Interviewer: The target is a DUF4440 domain-containing protein from Phycisphaerae.

Target sequence: MSSIGNGTEGLGEAVDAFYSALLAMFGGDAAPMKAAWWHDDDVSYMGPGGDHRVGWDEIASEWDRQASLDLGGQVTPERRHLLTGEDLAVFTCVETGANLVDGRTAPVSIRASTVLRKRDGVWKVVAHQSDRLDHVAITS

Starting binder: MTLEELVEEFRDFMRDYRRQYDSFARNGASEEELEALARAFRAQRRRYAERFDALGDDENLFPKVVQEFFY

Folding the sequences together gives this model.
């Protein structure tokens, strides 16, 4: 019985690259994030602020705008789950950490889904959606 | 001015920046023009941060409003 790879070579690295790119974007550099995405007409972004952008031109512009905020901080993907198909994969997680804005800190707690597509053996992001968890309050 | 009033004013400021940035980019603004817009934005944002401090921003509303416009 031959061992046939399931087509996920590089998928973990692509997820790692996305979160490394997020940290670079916090520091004002959008270039790694732009490299982490396929530059197609059907990519999409729905951020925790309620944006819905479709197509690479709109999303690239959004990454430039977000880098212009020049935030600091760090975010780690936790509670990771990876759902894999042949040429599409969905990574889900809870993003935790903090942003630093002009020296002031606010926590990050975000649920996120990231869709990746494989093309010619290379995995890159084609969709990202997230929402904040801090809108849910538990009162005793 | 109350902290709640400042939050609303700052939220409008952030919304205006997003609109301006998108409009500049859509209309083909150069990298230099976009960087100048961003520098002016960050300078004014720092002034907002000082205003939040002066009103006693114990719940860190200033950075939380910024987070509404990021990711």
């Amino acid at each position: 019985m031959s061992s046939i790879g399931n087509g996920t070579e590089g998928l973990g690295e692509a997820v790692d690259a996305f979160y490394s790119a997020l940290l670079a974007m916090f520091g004002g550099d959008a270039a790694p994030m732009k490299a982490a995405w396929w530059h197609d007409d059907d990519v999409s972004y729905m951020g925790p602020g309620g944006d819905h952008r479709v197509g690479w031109d709109e999303i690239a512009s959004e990454w430039d705008r977000q880098a212009s905020l020049d935030l600091g901080g760090q975010v780690t993907p936790e509670r990771r789950h990876l759902l894999t198909g042949e040429d599409l994969a969905v990574f889900t997680c809870v993003e935790t950490g903090a942003n630093l804005v002009d020296g002031r800190t606010a926590p990050v707690s975000i649920r996120a889904s990231t869709v990746l597509r494989k093309r010619d053996g290379v995995w890159k992001v084609v969709a990202h959606q997230s929402d904040r968890l801090d809108h849910v309050a538990i009162t005793s | 001015m109350t902290l709640e009033e400042l939050v609303e004013e700052f939220r409008d400021f952030m919304r205006d920046y997003r609109r301006q940035y998108d409009s500049f980019a859509r209309n083909g603004a150069s990298e230099e023009e976009l960087e100048a817009l961003a520098r002016a934005f960050r300078a004014q944002r720092r002034r907002y941060a000082e205003r939040f401090d002066a009103l006693g921003d114990d719940e860190n509303l200033f950075p939380k409003v910024v987070q509404e416009f990021f990711y």

All structures and effects on binding here are a prediction model's presumably reasonable guesses, not measurements.

The first mutant is Asn60Gly, at a binder loop residue that only grazes target Thr105. What happens?

Designer: The predicted effect is neutral, so the parent sequence stays. Glycine makes no lasting contact, and binder Arg18 loses its salt bridge to target Asp51, apparently at little cost.

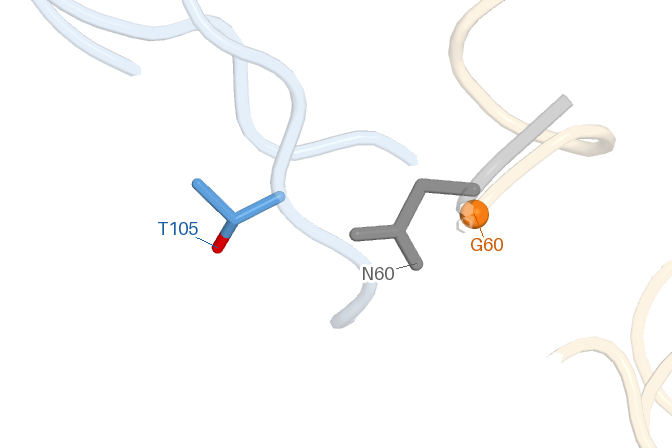
Asn60Gly beside target Thr105, with the old side chain in gray, the new residue in orange and the target in blue. Dashes in these pictures mark polar contacts in a single prediction; the discussion ignores those that don't recur across predictions.

Interviewer: What about Phe41Tyr with Gln67His? Binder Phe41 rests on target Leu69, while Gln67 hydrogen-bonds to target Asn99 and the backbone of Ala106 and Pro107.

Designer: This is a poorer predicted binder. Tyr41 keeps its contact. His67 still bonds to target Asn99 and reaches Arg132, but gives up the bonds to Ala106 and Pro107. Either replacement could be responsible.

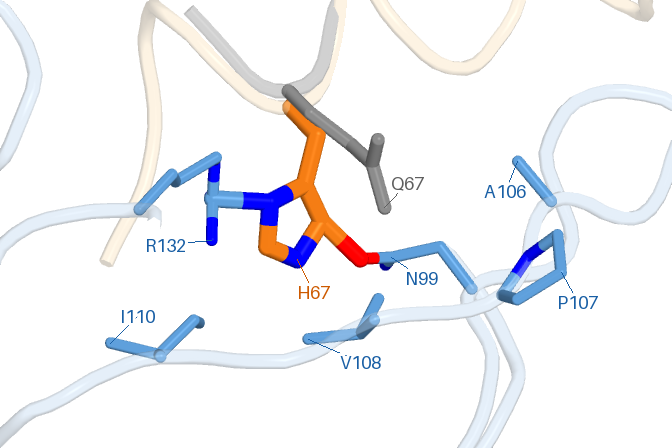
Gln67His among target Asn99, Ala106, Pro107 and Arg132.

Interviewer: And Glu68Tyr with Tyr71Ile? Binder Glu68 skims target Gly49 and Arg132. The C-terminal Tyr71 lies against target Leu22 and Ile110, its backbone bonding to Tyr45 and Gln66.

Designer: The mutant is about as likely to bind, by the model, and is not kept. Tyr68 meets target Arg132 and Ile138, while Ile71 touches target Leu22 and His128 but lacks the bond to Tyr45. Gains and losses may cancel.

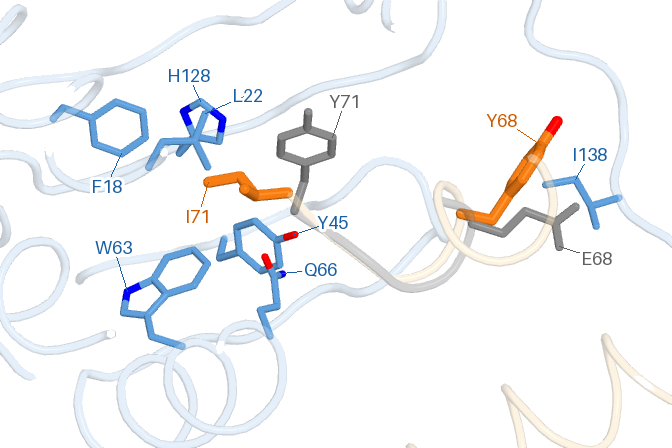
Tyr71Ile and Glu68Tyr with target Leu22, Gln66, His128 and Ile138.

Interviewer: Val66Ile changes a residue in the binder's third helix that sits against target Val101. How does it fare?

Designer: It is expected to hurt. Isoleucine keeps that contact, and binder Gln67 gains a backbone bond to target Arg132, but binder Phe62 leaves target Asp102. Perhaps the extra carbon nudges a closely fitted helix out of place.

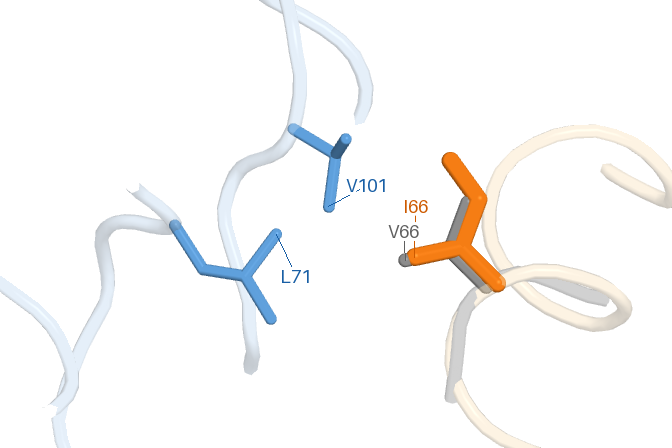
Val66Ile beside target Leu71 and Val101.

Interviewer: In the binder's first helix, Arg18 forms a salt bridge with target Asp51 and leans on Arg65. What does Arg18Gln do?

Designer: It is level by the score, leaving the parent sequence unchanged. Glutamine loses the bridge but still lies along target Arg65. The bridge seems dispensable, possibly because it also puts a positive charge beside that arginine.

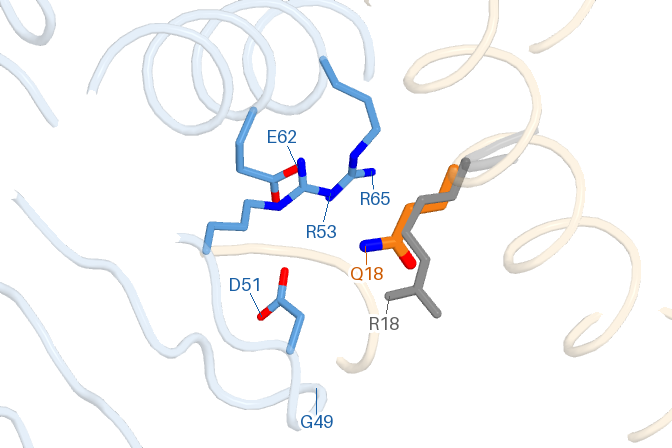
Arg18Gln near target Asp51, Arg53, Glu62 and Arg65.

Interviewer: Suppose Ala38Arg accompanies Glu68Tyr. Ala38, in the binder's second helix, hardly reaches target Ser68, and Glu68 only brushes target Gly49 and Arg132.

Designer: The predicted effect is negative. Arg38 contacts target Ser68, and Tyr68 contacts target Arg132 and His135. However, binder Arg42 loses its bond to the target's Ser68 backbone, and binder Arg45 leaves target Val101. The new contacts may displace more useful ones.

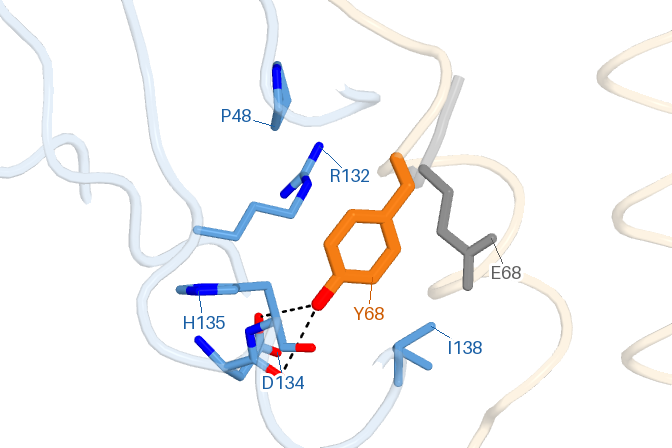
Glu68Tyr near target Pro48, Arg132, His135 and Ile138.

Interviewer: Now Arg18Gln comes with Tyr71Leu. The arginine pairs with target Asp51, and the tyrosine touches target Leu22 and Ile110. What is the result?

Designer: This is a better predicted binder and becomes the parent sequence. Binder Leu71 settles into a largely hydrophobic pocket formed by target Phe18, Leu22, Met25, Met33, Tyr45, Trp63 and His128. Gln18 stays on target Arg65, and binder Glu68 gains a backbone bond to target Gly49. Since Arg18Gln alone is neutral, leucine probably supplies the gain. Its shape may matter too, as isoleucine brings no gain when paired with Glu68Tyr.

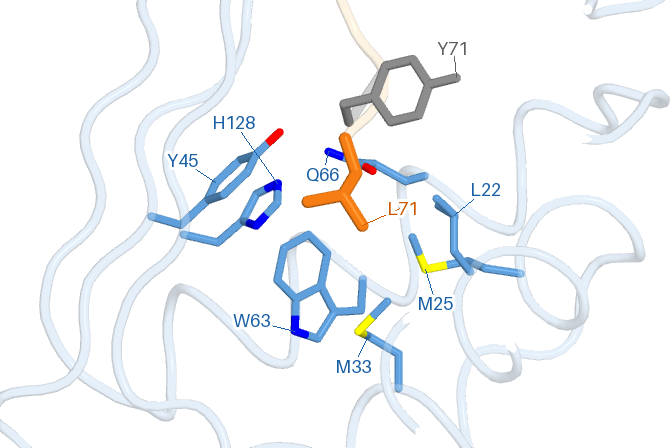
Tyr71Leu among target Leu22, Met25, Met33, Tyr45, Trp63 and His128.

Interviewer: How about Tyr21Trp with Phe62Met? Binder Tyr21 covers target Asp64 and Arg65, while Phe62 touches target Val101, Asp102 and Arg104.

Designer: The mutant is more likely to bind, by the model, and both replacements carry forward. Trp21 keeps the old contacts, extends to target Ser68 and hydrogen-bonds to Ser61. Met62 retains target Val101 and Arg104, and binder Asn60 bonds to the target's Thr105 backbone. A broad indole with a hydrogen-bond donor plausibly suits the polar target helix, though neither replacement is tested alone.

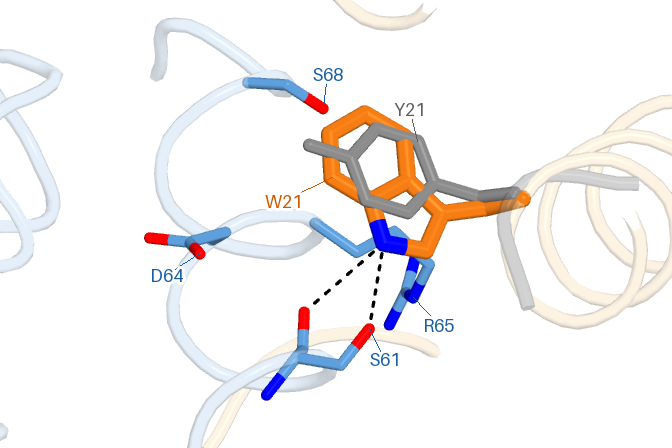
Tyr21Trp beside target Ser61, Asp64, Arg65 and Ser68.

Interviewer: Next come Met14Tyr and Asp22Lys. Binder Met14 scarcely meets target Leu69. Asp22 forms a salt bridge with target Arg53, close to the like-charged Glu62.

Designer: This mutant is far inferior by the score. Tyr14 remains marginal, and Lys22 only skims target Arg53 and Glu58. Binder Met62 also leaves target Val101. Turning attraction to Arg53 into repulsion is a likely cause, although Tyr14 may contribute.

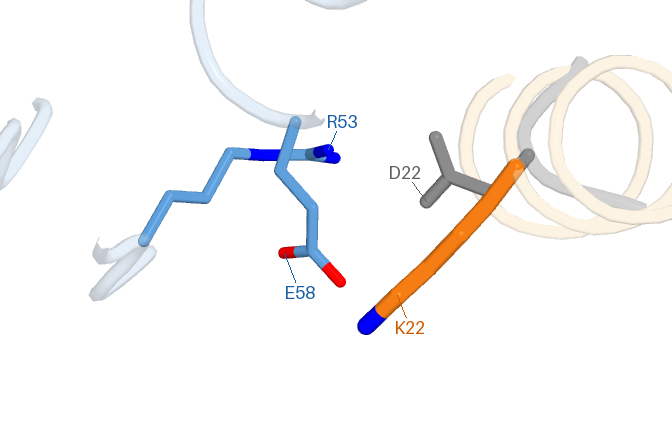
Asp22Lys near target Arg53 and Glu58.

Interviewer: Binder Arg45, in the second helix, bonds to the target's Leu69 backbone, rests on Val101 and forms a salt bridge with Asp102. What follows from Arg45Tyr?

Designer: It is expected to hurt badly. Tyrosine keeps only the Val101 contact, and binder Ala49, Met62 and Pro63 all come away from target Arg104. Arginine's reach and charge seem to anchor this region in a way a neutral ring cannot.

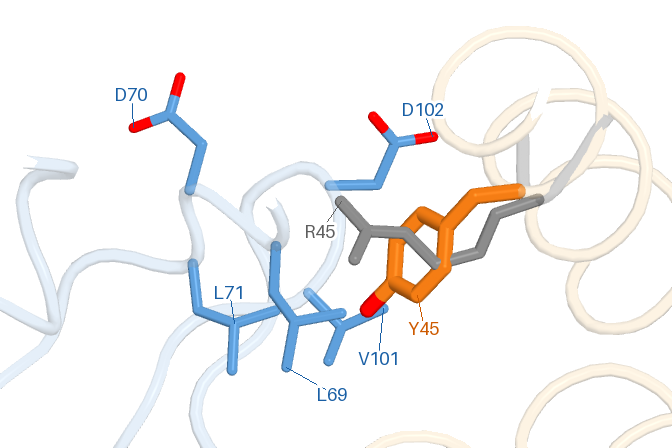
Arg45Tyr with target Leu69, Val101 and Asp102.

Interviewer: And Arg46Asn with Leu71His? Binder Arg46 touches target Asp102, and binder Leu71 occupies the hydrophobic pocket.

Designer: The pair is less likely to bind, by the model. Asn46 nearly loses its contact. His71 makes new hydrogen bonds, including one to target Glu95, but no longer touches target Met25, Met33 or Trp63. Polar bonds may repay that packing poorly, though the shorter Asn46 could share the blame.

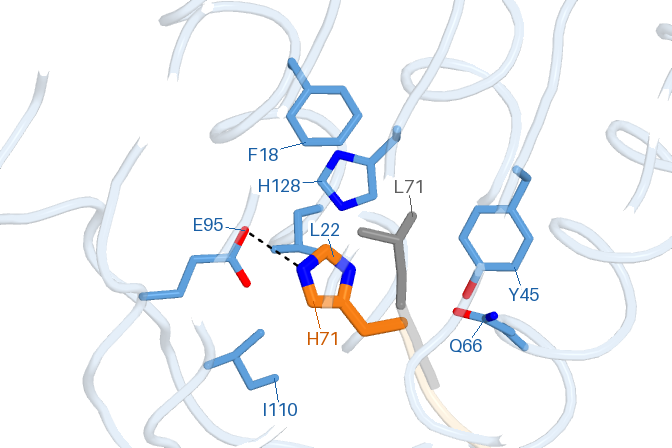
Leu71His among target Phe18, Leu22, Glu95 and His128.

Interviewer: Next door, binder Phe70 spreads over target Leu22, Met25, Phe26, Gln66, Leu69 and Leu71. What does Phe70Met change?

Designer: The predicted effect is negligible, so phenylalanine stays. Methionine covers a smaller patch, target Phe26, Leu71 and Asn99. Binder Leu71 gains a backbone bond to target Tyr45 while leaving Met33. An aromatic ring appears unnecessary here.

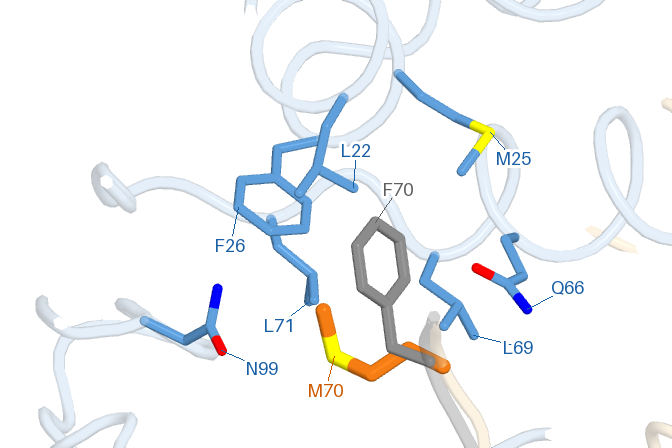
Phe70Met near target Phe26, Leu69, Leu71 and Asn99.

Interviewer: Consider Ala38Met with Glu50Asn. These second-helix binder residues lie just at the edge of target Ser68 and Arg104, respectively.

Designer: That gives a poorer predicted binder. Met38 now rests on target Ser68, Asn50 has no stable partner, and binder Ala49 loses target Arg104. These small shifts do not clearly explain the result.

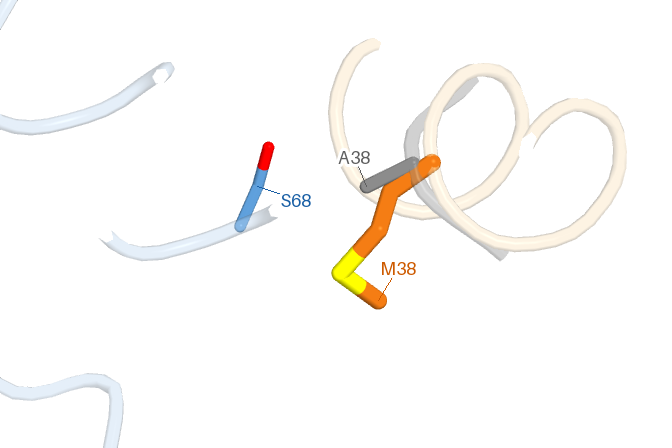
Ala38Met beside target Ser68.

Interviewer: What of Gln18Leu with Ala38Ser? Binder Gln18 lies along target Arg65, and Ala38 grazes target Ser68.

Designer: The predicted effect is strongly negative. Both new residues keep the old contacts, but binder Phe70 loses target Leu69 and binder Leu71 loses target Met33. Leucine may suit the charged surroundings less well than glutamine or arginine. Still, serine's share is unknown, and the contacts hardly explain so large a drop.

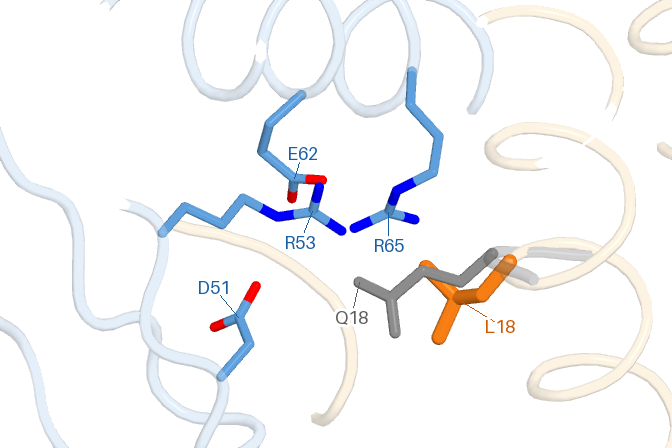
Gln18Leu near target Asp51, Arg53, Glu62 and Arg65.

Interviewer: Leu71Tyr restores the binder's original end residue, where leucine reaches target Met25, Met33 and Trp63 in the pocket. How does that compare?

Designer: It is inferior by the score. Tyrosine hydrogen-bonds to target Glu95 and His128 but misses those hydrophobic residues. This single replacement supports the idea that the pocket rewards leucine's fit over added polar bonds.

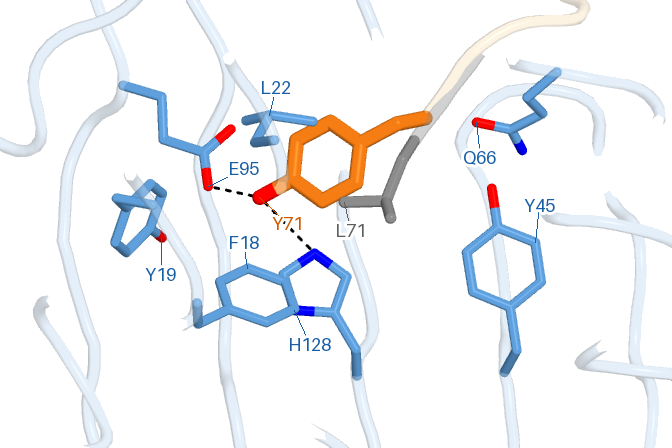
Leu71Tyr among target Phe18, Leu22, Glu95 and His128.

Interviewer: And Phe70Ile, replacing the binder ring that spans the patch around target Met25, Phe26, Leu69 and Leu71?

Designer: It is expected to help, and it joins the parent sequence. Isoleucine touches just target Phe26 and Leu71. Binder Gln67 gains packing against target Asn99, and binder Leu71 bonds through its backbone to target Tyr45 while leaving Met33. The neutral methionine mutant gains that bond too, so the advantage may instead lie in isoleucine's compact, less flexible shape.

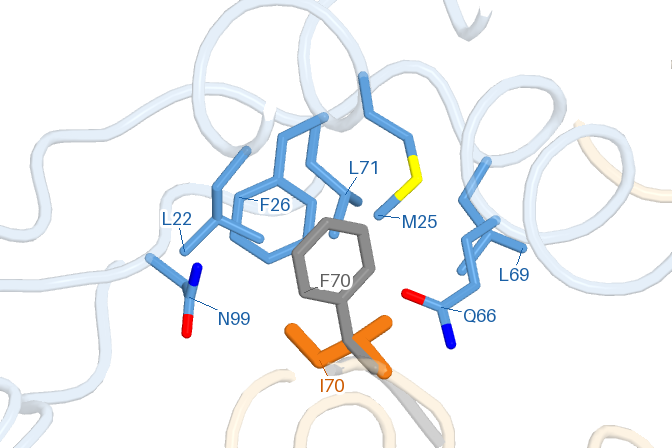
Phe70Ile with target Met25, Phe26, Leu71 and Asn99.

Interviewer: Binder Phe69, in the third helix, hydrogen-bonds through its backbone to target Arg65. What happens with Phe69Glu?

Designer: The mutant is less likely to bind, by the model. The backbone bond survives, but no salt bridge forms. Binder Val7, Tyr17 and Leu71 lose target Val136, Arg65 and Phe18, respectively. Such scattered losses suggest that the ring helps hold the binder in shape.

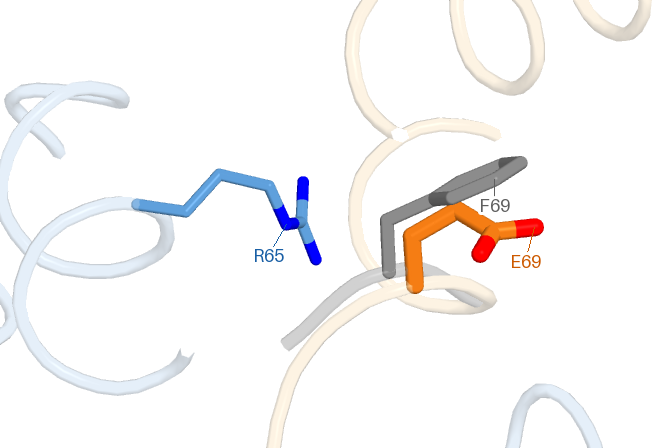
Phe69Glu beside target Arg65.

Interviewer: Take Ala49Ile with Gln67Gly. Binder Ala49 touches target Arg104, and Gln67 bonds to target Asn99, Ala106 and Pro107.

Designer: It is a comparable predicted binder and is not adopted. Ile49 contacts target Asp102, while Gly67 loses the hydrogen bonds. Binder Ile70 picks up target Gln66, and binder Leu71 regains target Met33. Either the new packing compensates, or glutamine's bonds matter less than they appear to.

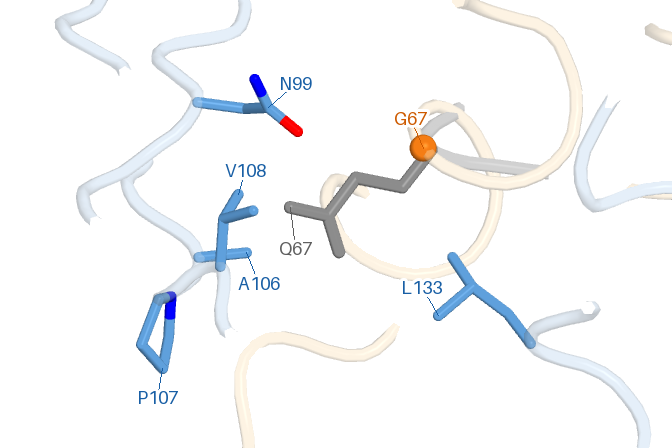
Gln67Gly near target Asn99, Ala106 and Pro107.

Interviewer: How do Ala25Leu and Leu61Tyr fare? Binder Ala25 brushes target Ser61, and Leu61 sits on target Val136 and Ile138.

Designer: Together they are expected to hurt. Tyr61 keeps the same partners and Leu25 presses on target Ser61, but binder Trp21 loses its bond to that serine's side chain. Leucine may crowd the tryptophan, although the two replacements cannot be separated.

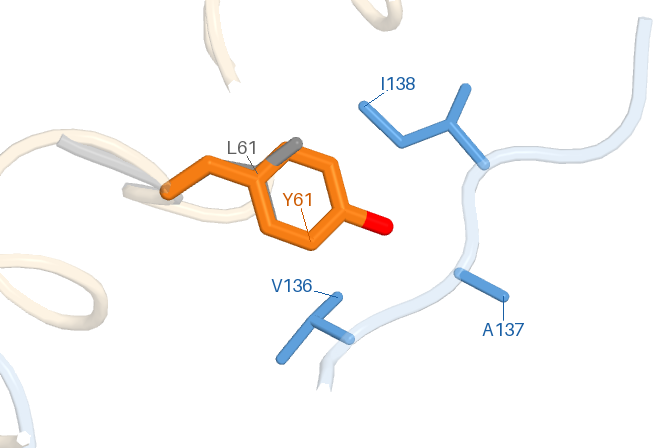
Leu61Tyr beside target Val136, Ala137 and Ile138.

Interviewer: Which design is best overall?

Designer: The one carrying Arg18Gln, Tyr21Trp, Phe62Met, Phe70Ile and Tyr71Leu. It is a far better predicted binder than the start, and its interface is modelled with confidence.

Final sequence: MTLEELVEEFRDFMRDYQRQWDSFARNGASEEELEALARAFRAQRRRYAERFDALGDDENLMPKVVQEFIL

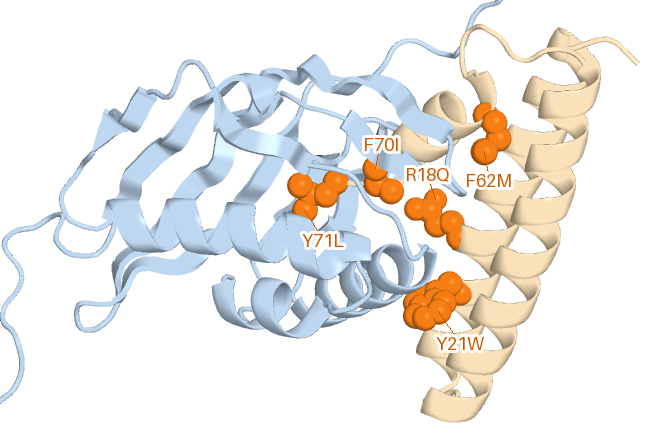
The whole final complex, with the target in pale blue, the binder in pale orange and the side chains that differ from the start as orange spheres.

Interviewer: So what does this target want from a binder?

Designer: The predictions favor an aliphatic C-terminus, with leucine at binder position 71 in the pocket around target Leu22, Met25 and Trp63, and isoleucine at 70 against target Phe26 and Leu71. They favor arginine at binder position 45, linking the target's Leu69 backbone to Asp102, along with valine at 66 and phenylalanine at 69.

Paired replacements give less certain support for a binder with tryptophan at 21, methionine at 62, a polar residue at 18, alanine at 38 and an acid at 22 facing target Arg53.

The predictions argue against polar rings at binder position 71, extra bulk at 66, an acid at 69 and giving up the salt bridges at 22 and 45. Mutants that enlarge residues at the rim bring no predicted gain, so fit appears to matter more than added contact.